User: I'd like to work out what makes a nanobody bind well to the antirestriction protein ArdA from *Listeria grayi*. Here are the two sequences, each numbered straight along the chain as shown.

Target, possibly one domain of the full protein: MVEIKIFVTNLVKHANGIKQGKWFTLPTSYEEIAEEMDLEEQDEYLIQDYEAPFTINEQDSIDHLNYLAELFDEHASSPVIDYIGELVSDGYFGSVEEALESIDDIVIYEGCSNMTDVAYDIVKAGGFFANASELLQRYFNYQSFARDLEIEGNYYVANGMVFDLGI

Starting nanobody: QVQLVESGGGLVQAGGSLRLSCGASGTTRLPILWGWYRQASGKQRELVASINIIGIIEYADSVKGRFTISRDNAKNTVYLQMNSLKPEDTAVYYCKASFYYSGTVKDYWGQGTQVTVSS

Folding the sequences together gives this model.
């Protein structure tokens, strides 16, 4: 289970050198956080630390972070969930939200450690050699096909699996 | 959603040529199989040509030597070049794309484009 935690401070107290702040596990309503931190309307806090699989900025919306936390919970059983931060930081998606909203469209090749494994899996699943000569099957260059897939598609090699991102 | 759109059909005299195109939109994922099918009035839909992701091509006997299937992966598009057309080639031509998803193959079909070959 991915847990998203933020360390919230009251901006006025922080600016005055008052050491205060509390950890919250998301999702936690803004209203509850504001009451706990003695905040007036939503413009008075900073996020000064966090535990999350992605970067959180000081001024990020708590309501938006709660939405992301709900998406993480919704997809908790997907192997992709453990790679969301890397997929965004490596530029495969423009945001954590985009990545999370795309999870159901990502194809997972479990048991594939590289693109050659994926190439073999695709050829096997498609039955492409059913009408081909034994010679074609024996001499087919899976490594060259894997290179073509990698160039023409959008794949991410994870630990013990490969994701076809479909973007 | 994945959508396939055919174009390039029309009316042509026997002996003429047409080039059909079919593009996949709503995805950048490449199909593992493209196919062209046709259905003449009152007949069953039949395979005309197919090309798979590893480049193996199949043609119906009735079109061998006259039709050429090709693909452009950068445009996610398949083509059917139809030469030496005969009145018997008159039909609605459909493209089909098969995608590999989560261990299964899913097929999508275009809406069809009419090809009419007059004598």
């Amino acid at each position: 289970m991915v847990e998203i935690k933020i360390f919230v401070t009251n901006l006025v107290k922080h600016a005055n050198g008052i050491k205060q702040g509390k950890w919250f596990t998301l999702p936690t309503s803004y209203e509850e956080i504001a009451e706990e931190m003695d905040l007036e309307e939503q413009d008075e806090y900073l996020i000064q630390d966090y535990e999350a699989p992605f970067t959180i900025n000081e001024q990020d919306s708590i309501d938006h972070l709660n939405y992301l936390a709900e998406l993480f919970d919704e997809h908790a059983s997907s192997p992709v969930i453990d790679y969301i931060g890397e997929l965004v930081s490596d530029g495969y998606f423009g945001s954590v939200e985009e990545a999370l909203e795309s999870i159901d469209d990502i194809v997972i090749y479990e048991g594939c450690s590289n693109m050659t494994d994926v190439a073999y899996d695709i050829v096997k699943a498609g039955g492409f050699f059913a009408n081909a000569s034994e010679l074609l099957q024996r001499y087919f260059n899976y490594q060259s096909f894997a290179r073509d897939l990698e160039i023409e598609g959008n794949y991410y090699v994870a630990n013990g699996m490969v994701f076809d991102l479909g973007i | 959603q994945v959508q396939l759109v055919e174009s390039g059909g029309g009316l042509v005299q026997a002996g003429g040529s047409l080039r059909l195109s079919c593009g996949a939109s709503g995805t950048t994922r490449l199909p593992i199989l493209w196919g062209w099918y046709r259905q003449a009035s009152g007949k069953q839909r039949e395979l005309v040509a197919s090309i798979n992701i590893i480049g193996i091509i199949e043609y119906a006997d009735s079109v061998k030597g006259r039709f050429t299937i090709s693909r452009d992966n950068a445009k996610n598009t398949v083509y059917l070049q139809m030469n030496s057309l005969k009145p018997e080639d008159t039909a609605v031509y459909y493209c089909k794309a098969s995608f590999y998803y989560s261990g299964t193959v899913k097929d999508y079909w275009g809406q069809g484009t009419q090809v009419t070959v007059s004598s």

What surface of the target does the binder cover?

Expert: Its centre is a greasy, aromatic patch: target residues Phe128, Phe129, Phe140 and Phe145. The binder's Ile53, Ile54 and Ile56, in CDR2, pack there, helped by Asn52 and by Ile32 from CDR1. To one side lies a polar edge. Binder Arg29 forms a salt bridge with target Asp164, Thr28 reaches the backbone of Gly166 and Ile167, and Asn73 hydrogen-bonds to Glu152. On the other side, CDR3 brings Tyr100 to target Tyr109, Asp121 and Ala125, and Tyr101 to Val107. All of this is modelled: the structures and every effect on binding discussed here are computed predictions, not laboratory measurements.

User: Round one is Ile54Val. Should that variant be considered a downgrade from the best design so far?

Expert: Ile54 sits in CDR2 and packs on all four phenylalanines of the patch. Yes, a downgrade is predicted, so Ile54 stays. The model gives no reliable placement for the new side chain. Valine is smaller than isoleucine, so it probably fills the aromatic patch less well.

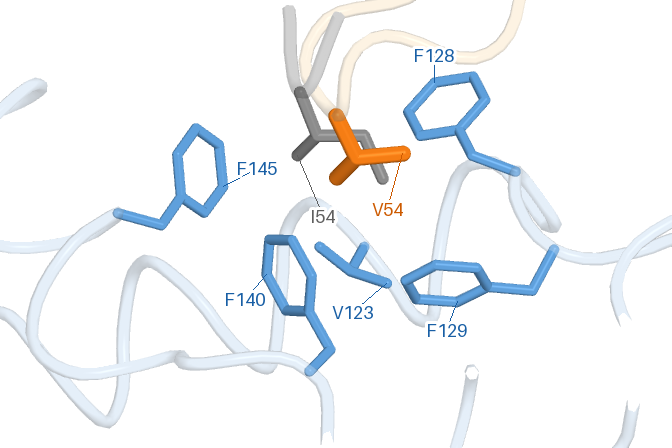
Ile54Val on the binder, old side chain in gray and new one in orange, with target residues Val123, Phe128, Phe129, Phe140 and Phe145 in blue. Each close-up shows one of several predicted models, with close polar atoms joined by dashes; the text counts only contacts that most of the models share.

User: Round two makes four swaps together: Thr28Arg, Asn52Pro, Tyr100Ser and Tyr101Phe. Would they be a step backward?

Expert: Thr28 hydrogen-bonds to the backbone of target Gly166 and Ile167, Asn52 packs on Phe128, Tyr100 packs on Tyr109 and Ala125 and hydrogen-bonds to Asp121, and Tyr101 packs on Val107. Yes, predicted binding worsens, and none of the four is kept. The modelled interface is too uncertain to read new contacts from, and with four swaps at once, no single one can be blamed.

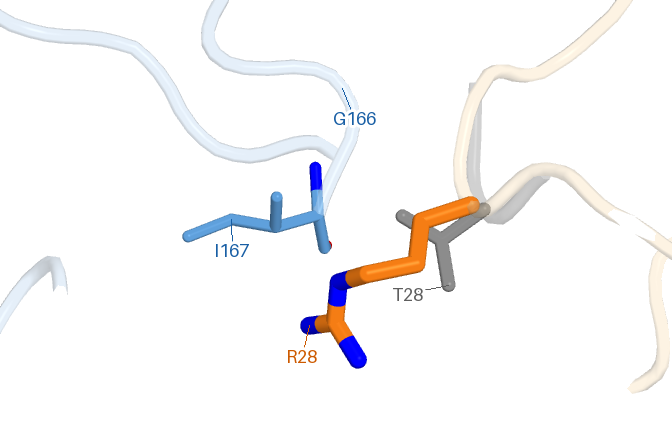
Thr28Arg, laid onto the earlier design's pose, near target residues Gly166 and Ile167.

User: Round three is Tyr100Met alone. How does it alter the way the binder recognises the target?

Expert: Tyr100 has the CDR3 contacts just described: Tyr109, Ala125 and a hydrogen bond to Asp121. Recognition is predicted to worsen, and tyrosine stays. Again the variant's pose can't be trusted in detail. One likely factor is that methionine has no hydroxyl group with which to replace that hydrogen bond.

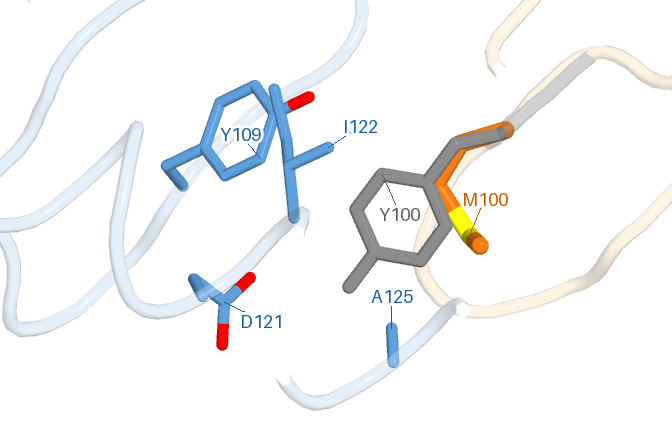
Tyr100Met, laid onto the earlier design's pose, near target residues Tyr109, Asp121, Ile122 and Ala125.

User: Round four is Leu33Glu. Relative to the best design so far, is it a tighter or a looser binder?

Expert: Leu33 is in CDR1 but makes no lasting contact with the target. The prediction is tighter, by a large margin, so Glu33 is carried forward. Glu33 doesn't touch the target either. Elsewhere, binder Ile32 now also packs on Ile122, and Ser102 on Tyr109. Those small gains don't clearly explain so large an effect.

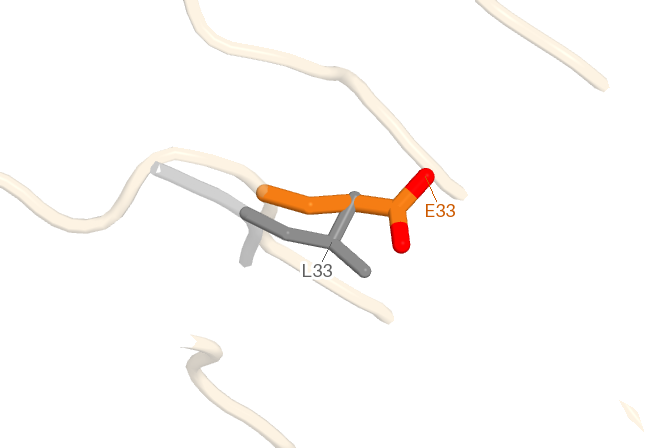
Leu33Glu in CDR1, with no target residue close enough to be drawn.

User: Round five is Asn52Ala, on the design with Glu33. Does it push affinity up or down?

Expert: Asn52 packs on target Phe128. Down, according to the model, so asparagine stays. Ala52 still packs on Phe128, but other contacts slip: Arg29 with Gly166, Leu30 with Glu152, and Tyr100 with Ile122. A new one, Val105 with Ala125, doesn't make up for them. Alanine lacks asparagine's polar amide, which may matter here beyond the packing.

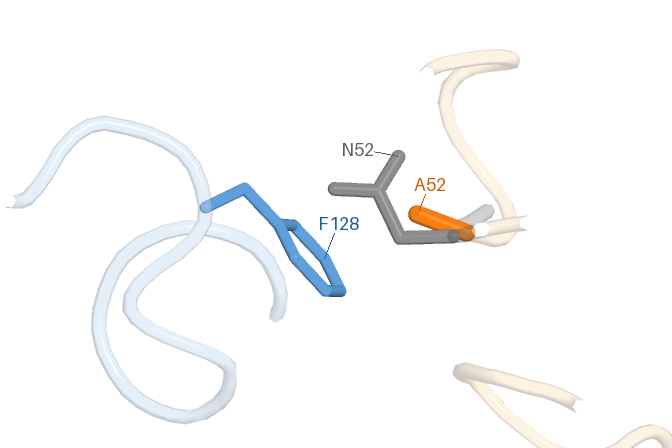
Asn52Ala in CDR2, near target residue Phe128.

User: Round six is Thr104Ser. Is this one a downgrade?

Expert: Thr104, in CDR3, has no steady contact with the target. The swap is predicted to be essentially a lateral move, and threonine is kept. Ser104 only grazes Ala125. Around it, Tyr100 gains packing on Val107 and Val105 on Ala125, while Leu30 and Asn73 lose packing on Glu152 and Ser102 loses Tyr109. The gains and losses may roughly cancel.

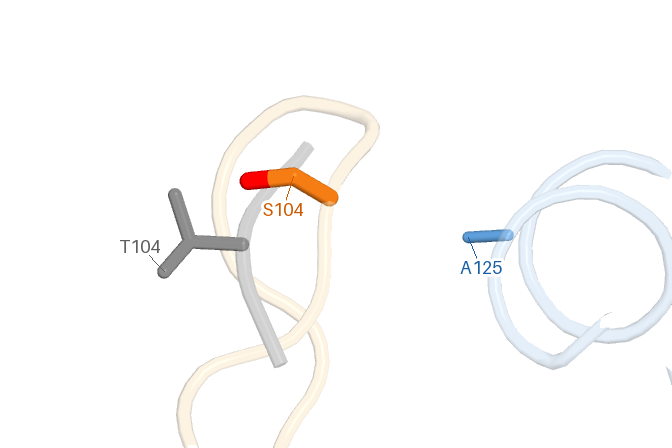
Thr104Ser in CDR3, near target residue Ala125.

User: Round seven is Thr28Arg by itself. Would that be a step backward?

Expert: In the best design so far, Thr28 hydrogen-bonds to the backbone of Gly166 and packs on Ile167. No, the prediction is a step forward, and Arg28 is carried on. It still packs on Ile167 and now hydrogen-bonds to that residue's backbone. Arginine's longer, positively charged side chain may suit this edge, although no salt bridge appears at position 28.

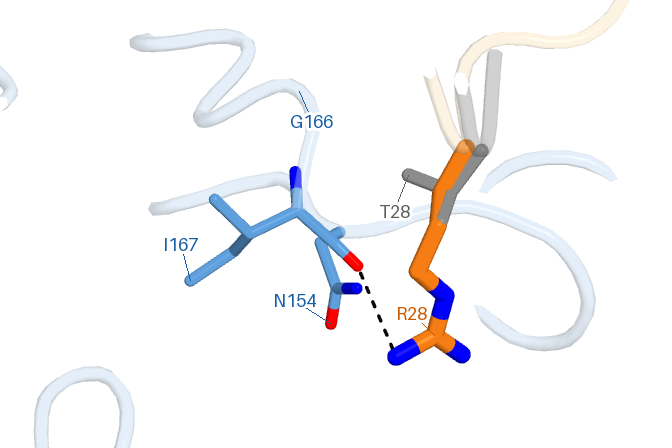
Thr28Arg in CDR1, near target residues Asn154, Gly166 and Ile167.

User: Round eight combines Leu30Ala, Ile53Leu, Tyr100Trp and Ser102Asn. How does that alter recognition?

Expert: Leu30 packs on Glu152, and Ile53 on Phe128 and Phe145. Tyr100 touches Tyr109, Asp121, Ile122 and Ala125, with its hydrogen bond to Asp121. Ser102 packs on Tyr109 and hydrogen-bonds to the backbone of Ile108. Recognition is predicted to become much worse, so all four are dropped. Leu53 keeps its contacts and Asn102 its hydrogen bond, but Ala30 loses Glu152, and Trp100 holds only Tyr109 and Ala125. Asn73 also loses its hydrogen bond to Glu152. The lost polar contacts may contribute, but the swaps can't be separated.

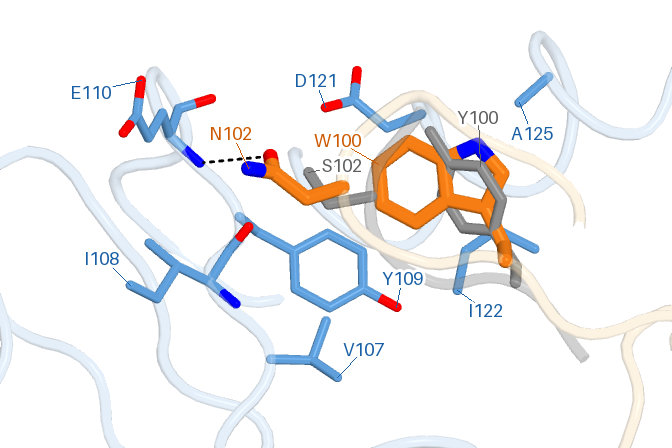
Tyr100Trp and Ser102Asn in CDR3, near target residues Val107, Ile108, Tyr109, Glu110, Asp121, Ile122 and Ala125.

User: Round nine is Tyr100Ser alone. Tighter or looser?

Expert: Tyr100 still has the four contacts and the hydrogen bond I just listed. Neither: predicted affinity is about the same, and tyrosine remains for now. Ser100 gives up the packing but hydrogen-bonds to Tyr109. Nearby, the backbone of binder Gly103 hydrogen-bonds to Asp121, and Val105 packs on Ala125. These new contacts plausibly offset the loss of the large ring.

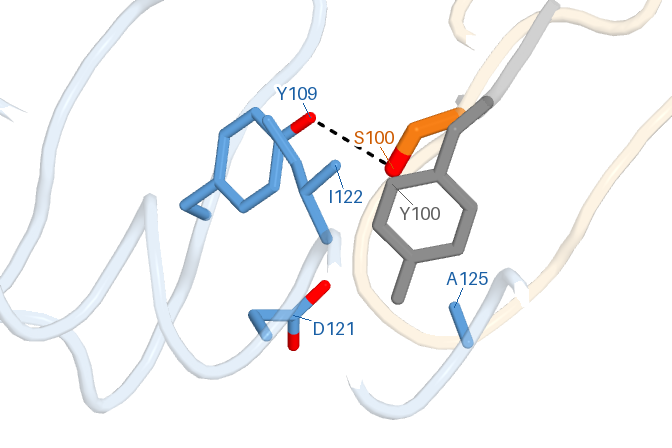
Tyr100Ser in CDR3, near target residues Tyr109, Asp121, Ile122 and Ala125.

User: Round ten joins Ile32Trp, Ile54Met, Tyr100Gly and Ser102Tyr. Up or down?

Expert: Ile32 packs on Ile122 and Phe128, and Ile54 on the four phenylalanines. Tyr100 and Ser102 hold the CDR3 side as before. Far down, the model predicts, and nothing is carried forward. It also can't place the interface with confidence. Swapping two well-packed isoleucines for side chains of different shape may disturb the patch, but the round doesn't isolate them.

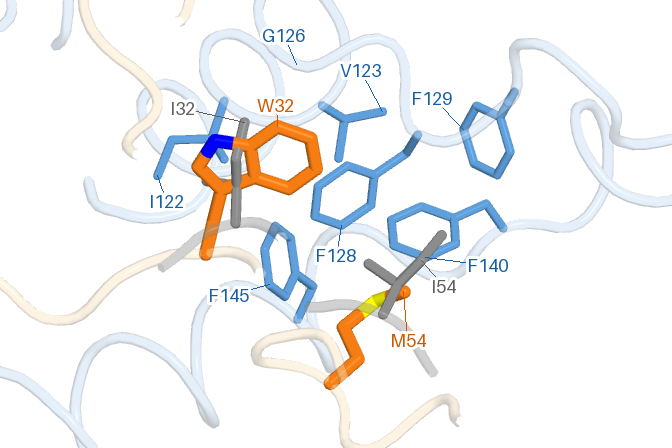
Ile32Trp and Ile54Met, near target residues Ile122, Val123, Gly126, Phe128, Phe129, Phe140 and Phe145.

User: Round eleven is Thr27Pro, Ile32Leu, Ile54Lys and Ser102Asp. A downgrade from the best design so far?

Expert: Thr27 only brushes Gly166, while Ile32, Ile54 and Ser102 have the contacts already described. Yes, a large downgrade is predicted, and the set is rejected. No dependable pose emerges. Lys54 would put a positive charge against a greasy patch, a likely problem, though the other three swaps may share the blame.

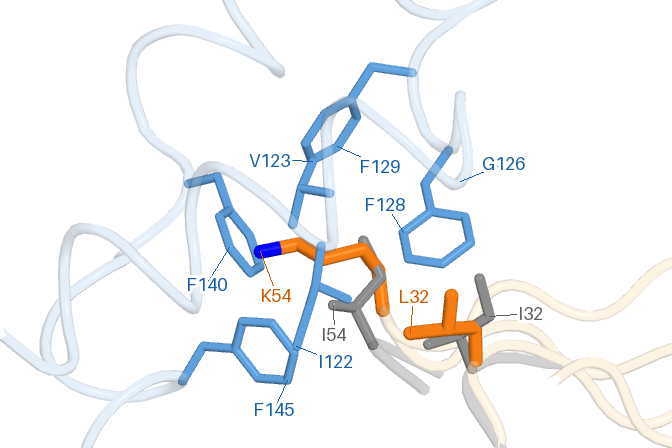
Ile32Leu and Ile54Lys, laid onto the earlier design's pose, near target residues Ile122, Val123, Gly126, Phe128, Phe129, Phe140 and Phe145.

User: Round twelve is Arg29Lys, Asn52Ser, Tyr100Arg and Ser102Arg. Would these be a step backward?

Expert: Arg29 forms the salt bridge with Asp164, hydrogen-bonds to the backbone of Asp105 and Asp164, and packs on Gly166. Asn52 packs on Phe128, and Tyr100 and Ser102 are unchanged from before. Yes, binding is predicted to worsen greatly, so all four originals stay. The new contacts can't be read reliably. Lysine keeps the positive charge but has fewer groups for hydrogen bonding than arginine, which may be part of the cost.

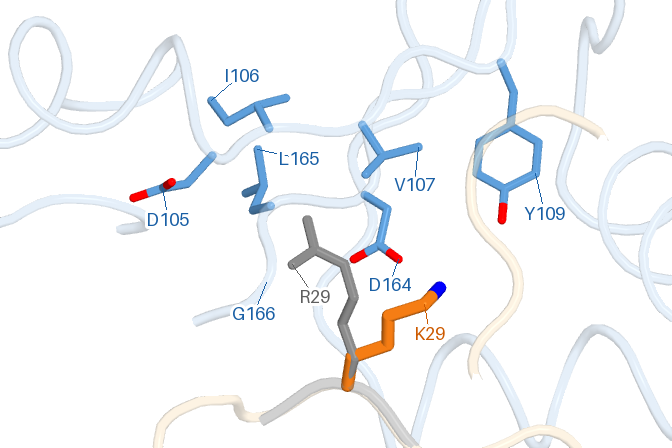
Arg29Lys, laid onto the earlier design's pose, near target residues Asp105, Ile106, Val107, Tyr109, Asp164, Leu165 and Gly166.

User: Round thirteen is Arg29Leu, Tyr100Val, Tyr101Asp and Ser102Thr. What happens to recognition?

Expert: Arg29, Tyr100 and Ser102 start with the same contacts, and Tyr101 packs on Val107. Recognition is predicted to be far worse, and the set is dropped. Leu29 packs on Val107 and Asp164, Val100 keeps Tyr109 and Ile122, Asp101 finds no steady partner, and Thr102 just grazes Val107. Uncharged leucine can't form the salt bridge with Asp164, a probable part of the loss.

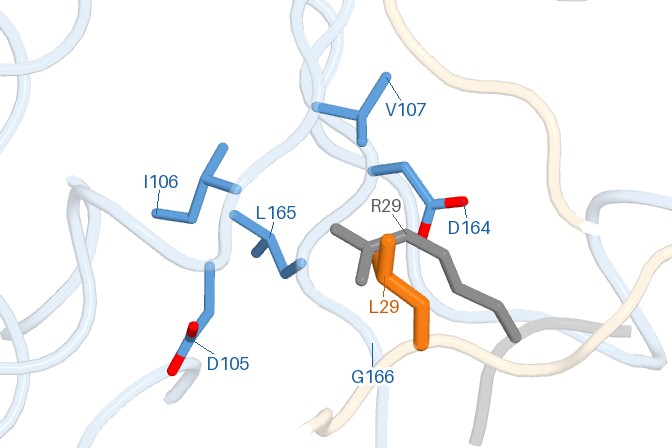
Arg29Leu in CDR1, near target residues Asp105, Ile106, Val107, Asp164, Leu165 and Gly166.

User: Round fourteen is Arg29Asn, Asn52Tyr, Ile53Val and Ile54Trp. Tighter or looser?

Expert: These replace the Arg29 anchor and three CDR2 residues that pack on the patch: Asn52 on Phe128, Ile53 on Phe128 and Phe145, and Ile54 on all four phenylalanines. Much looser, by prediction, so none is kept. The whole binder shifts. Asn29 keeps only a hydrogen bond to the backbone of Asp105, Tyr52 still packs on Phe128, Val53 moves to Leu149, and Trp54 touches Phe128, Phe145 and Asp148. Asparagine, being uncharged, can't replace the salt bridge, but the shares of the four swaps are unknown.

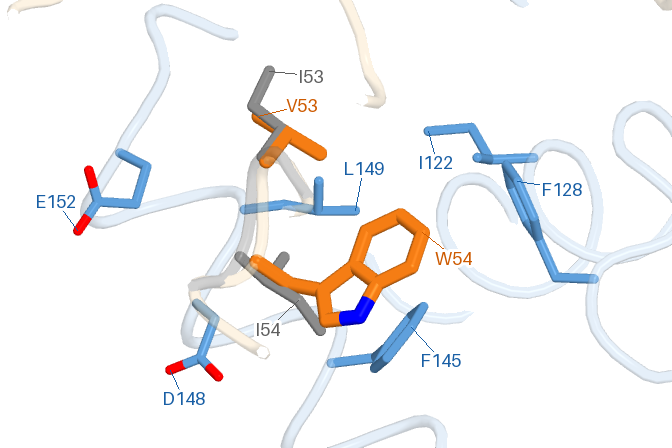
Ile53Val and Ile54Trp, with the old binder laid onto the new pose, near target residues Ile122, Phe128, Phe145, Asp148, Leu149 and Glu152.

User: Round fifteen is Asn52Leu alone. Does affinity go up or down?

Expert: Asn52 packs on Phe128. Sharply down, the model suggests, and asparagine stays. Leu52 also packs on Phe128, and Arg29 gains Val107, but Ile56 loses Phe128 and Asn73 loses its packing on Glu152. As with alanine, the polar amide is gone, so greasy contact alone seems not to be enough here.

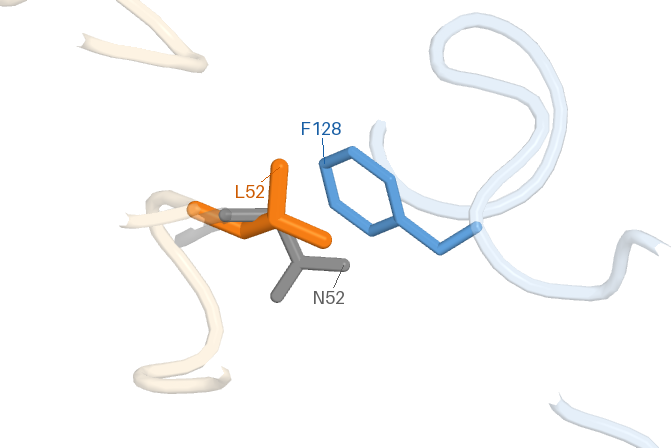
Asn52Leu in CDR2, near target residue Phe128.

User: Round sixteen is Pro31Val, Glu58Asn, Tyr100Ser and Thr104Ser. Is the variant a downgrade?

Expert: Pro31, Glu58 and Thr104 have no steady target contact, while Tyr100 has its usual packing and hydrogen bond to Asp121. No, an upgrade is predicted, and all four are carried forward. Val31 and Asn58 still don't touch the target. Ser100 hydrogen-bonds to Tyr109 and packs on Ile122, Ser104 brushes Ala125, and the backbone of Gly103 hydrogen-bonds to Asp121. Arg29 gains Val107 and Leu30 gains Gly153. Tyr100Ser and Thr104Ser each looked neutral alone, so the gain may come from the other two or from the combination. The contacts don't settle it.

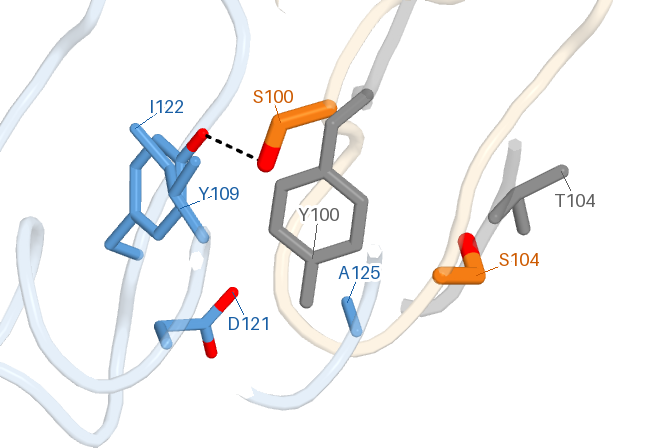
Tyr100Ser and Thr104Ser in CDR3, near target residues Tyr109, Asp121, Ile122 and Ala125.

User: Which design ends up on top?

Expert: This last one. It carries Thr28Arg, Pro31Val, Leu33Glu, Glu58Asn, Tyr100Ser and Thr104Ser, and is predicted to bind far better than the starting design.

Best design: QVQLVESGGGLVQAGGSLRLSCGASGTRRLVIEWGWYRQASGKQRELVASINIIGIINYADSVKGRFTISRDNAKNTVYLQMNSLKPEDTAVYYCKASFSYSGSVKDYWGQGTQVTVSS

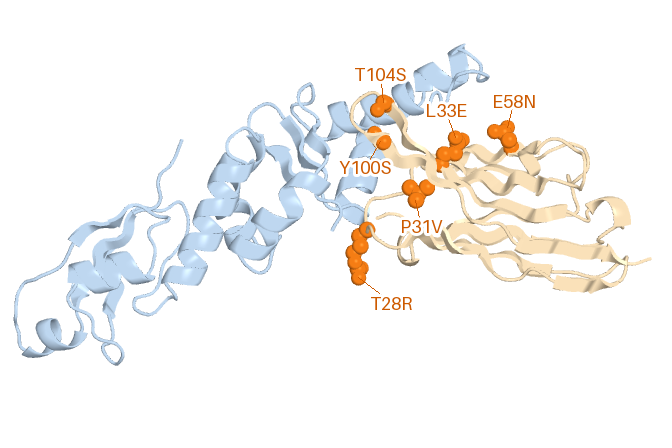
The whole complex, target in pale blue and binder in pale orange, with the side chains that differ from the start as orange spheres.

User: So what does this target want from a binder?

Expert: The predictions favor greasy, well-fitted side chains against the phenylalanine patch. Isoleucine at 54 is the best supported: valine alone loses, and methionine, lysine and tryptophan all fail in combinations. Ile32 and Ile53 look worth keeping too, but their replacements were only tried alongside other swaps.

Next to them, keep asparagine at 52. Alanine and leucine each lose on their own despite still touching Phe128.

At the polar edge, favor positive charge. Arg28 helps when swapped in alone, and Arg29 pairs with Asp164. Lysine, leucine and asparagine at 29 all appear in losing sets, though never alone.

In CDR3, position 100 accepts tyrosine or serine, while methionine loses. Ser102 is best left alone, since every set that changes it does much worse, with the cause unproven.

Finally, don't look only at residues that touch the target. Glu33 gives a large predicted gain without contact, for reasons the model leaves open.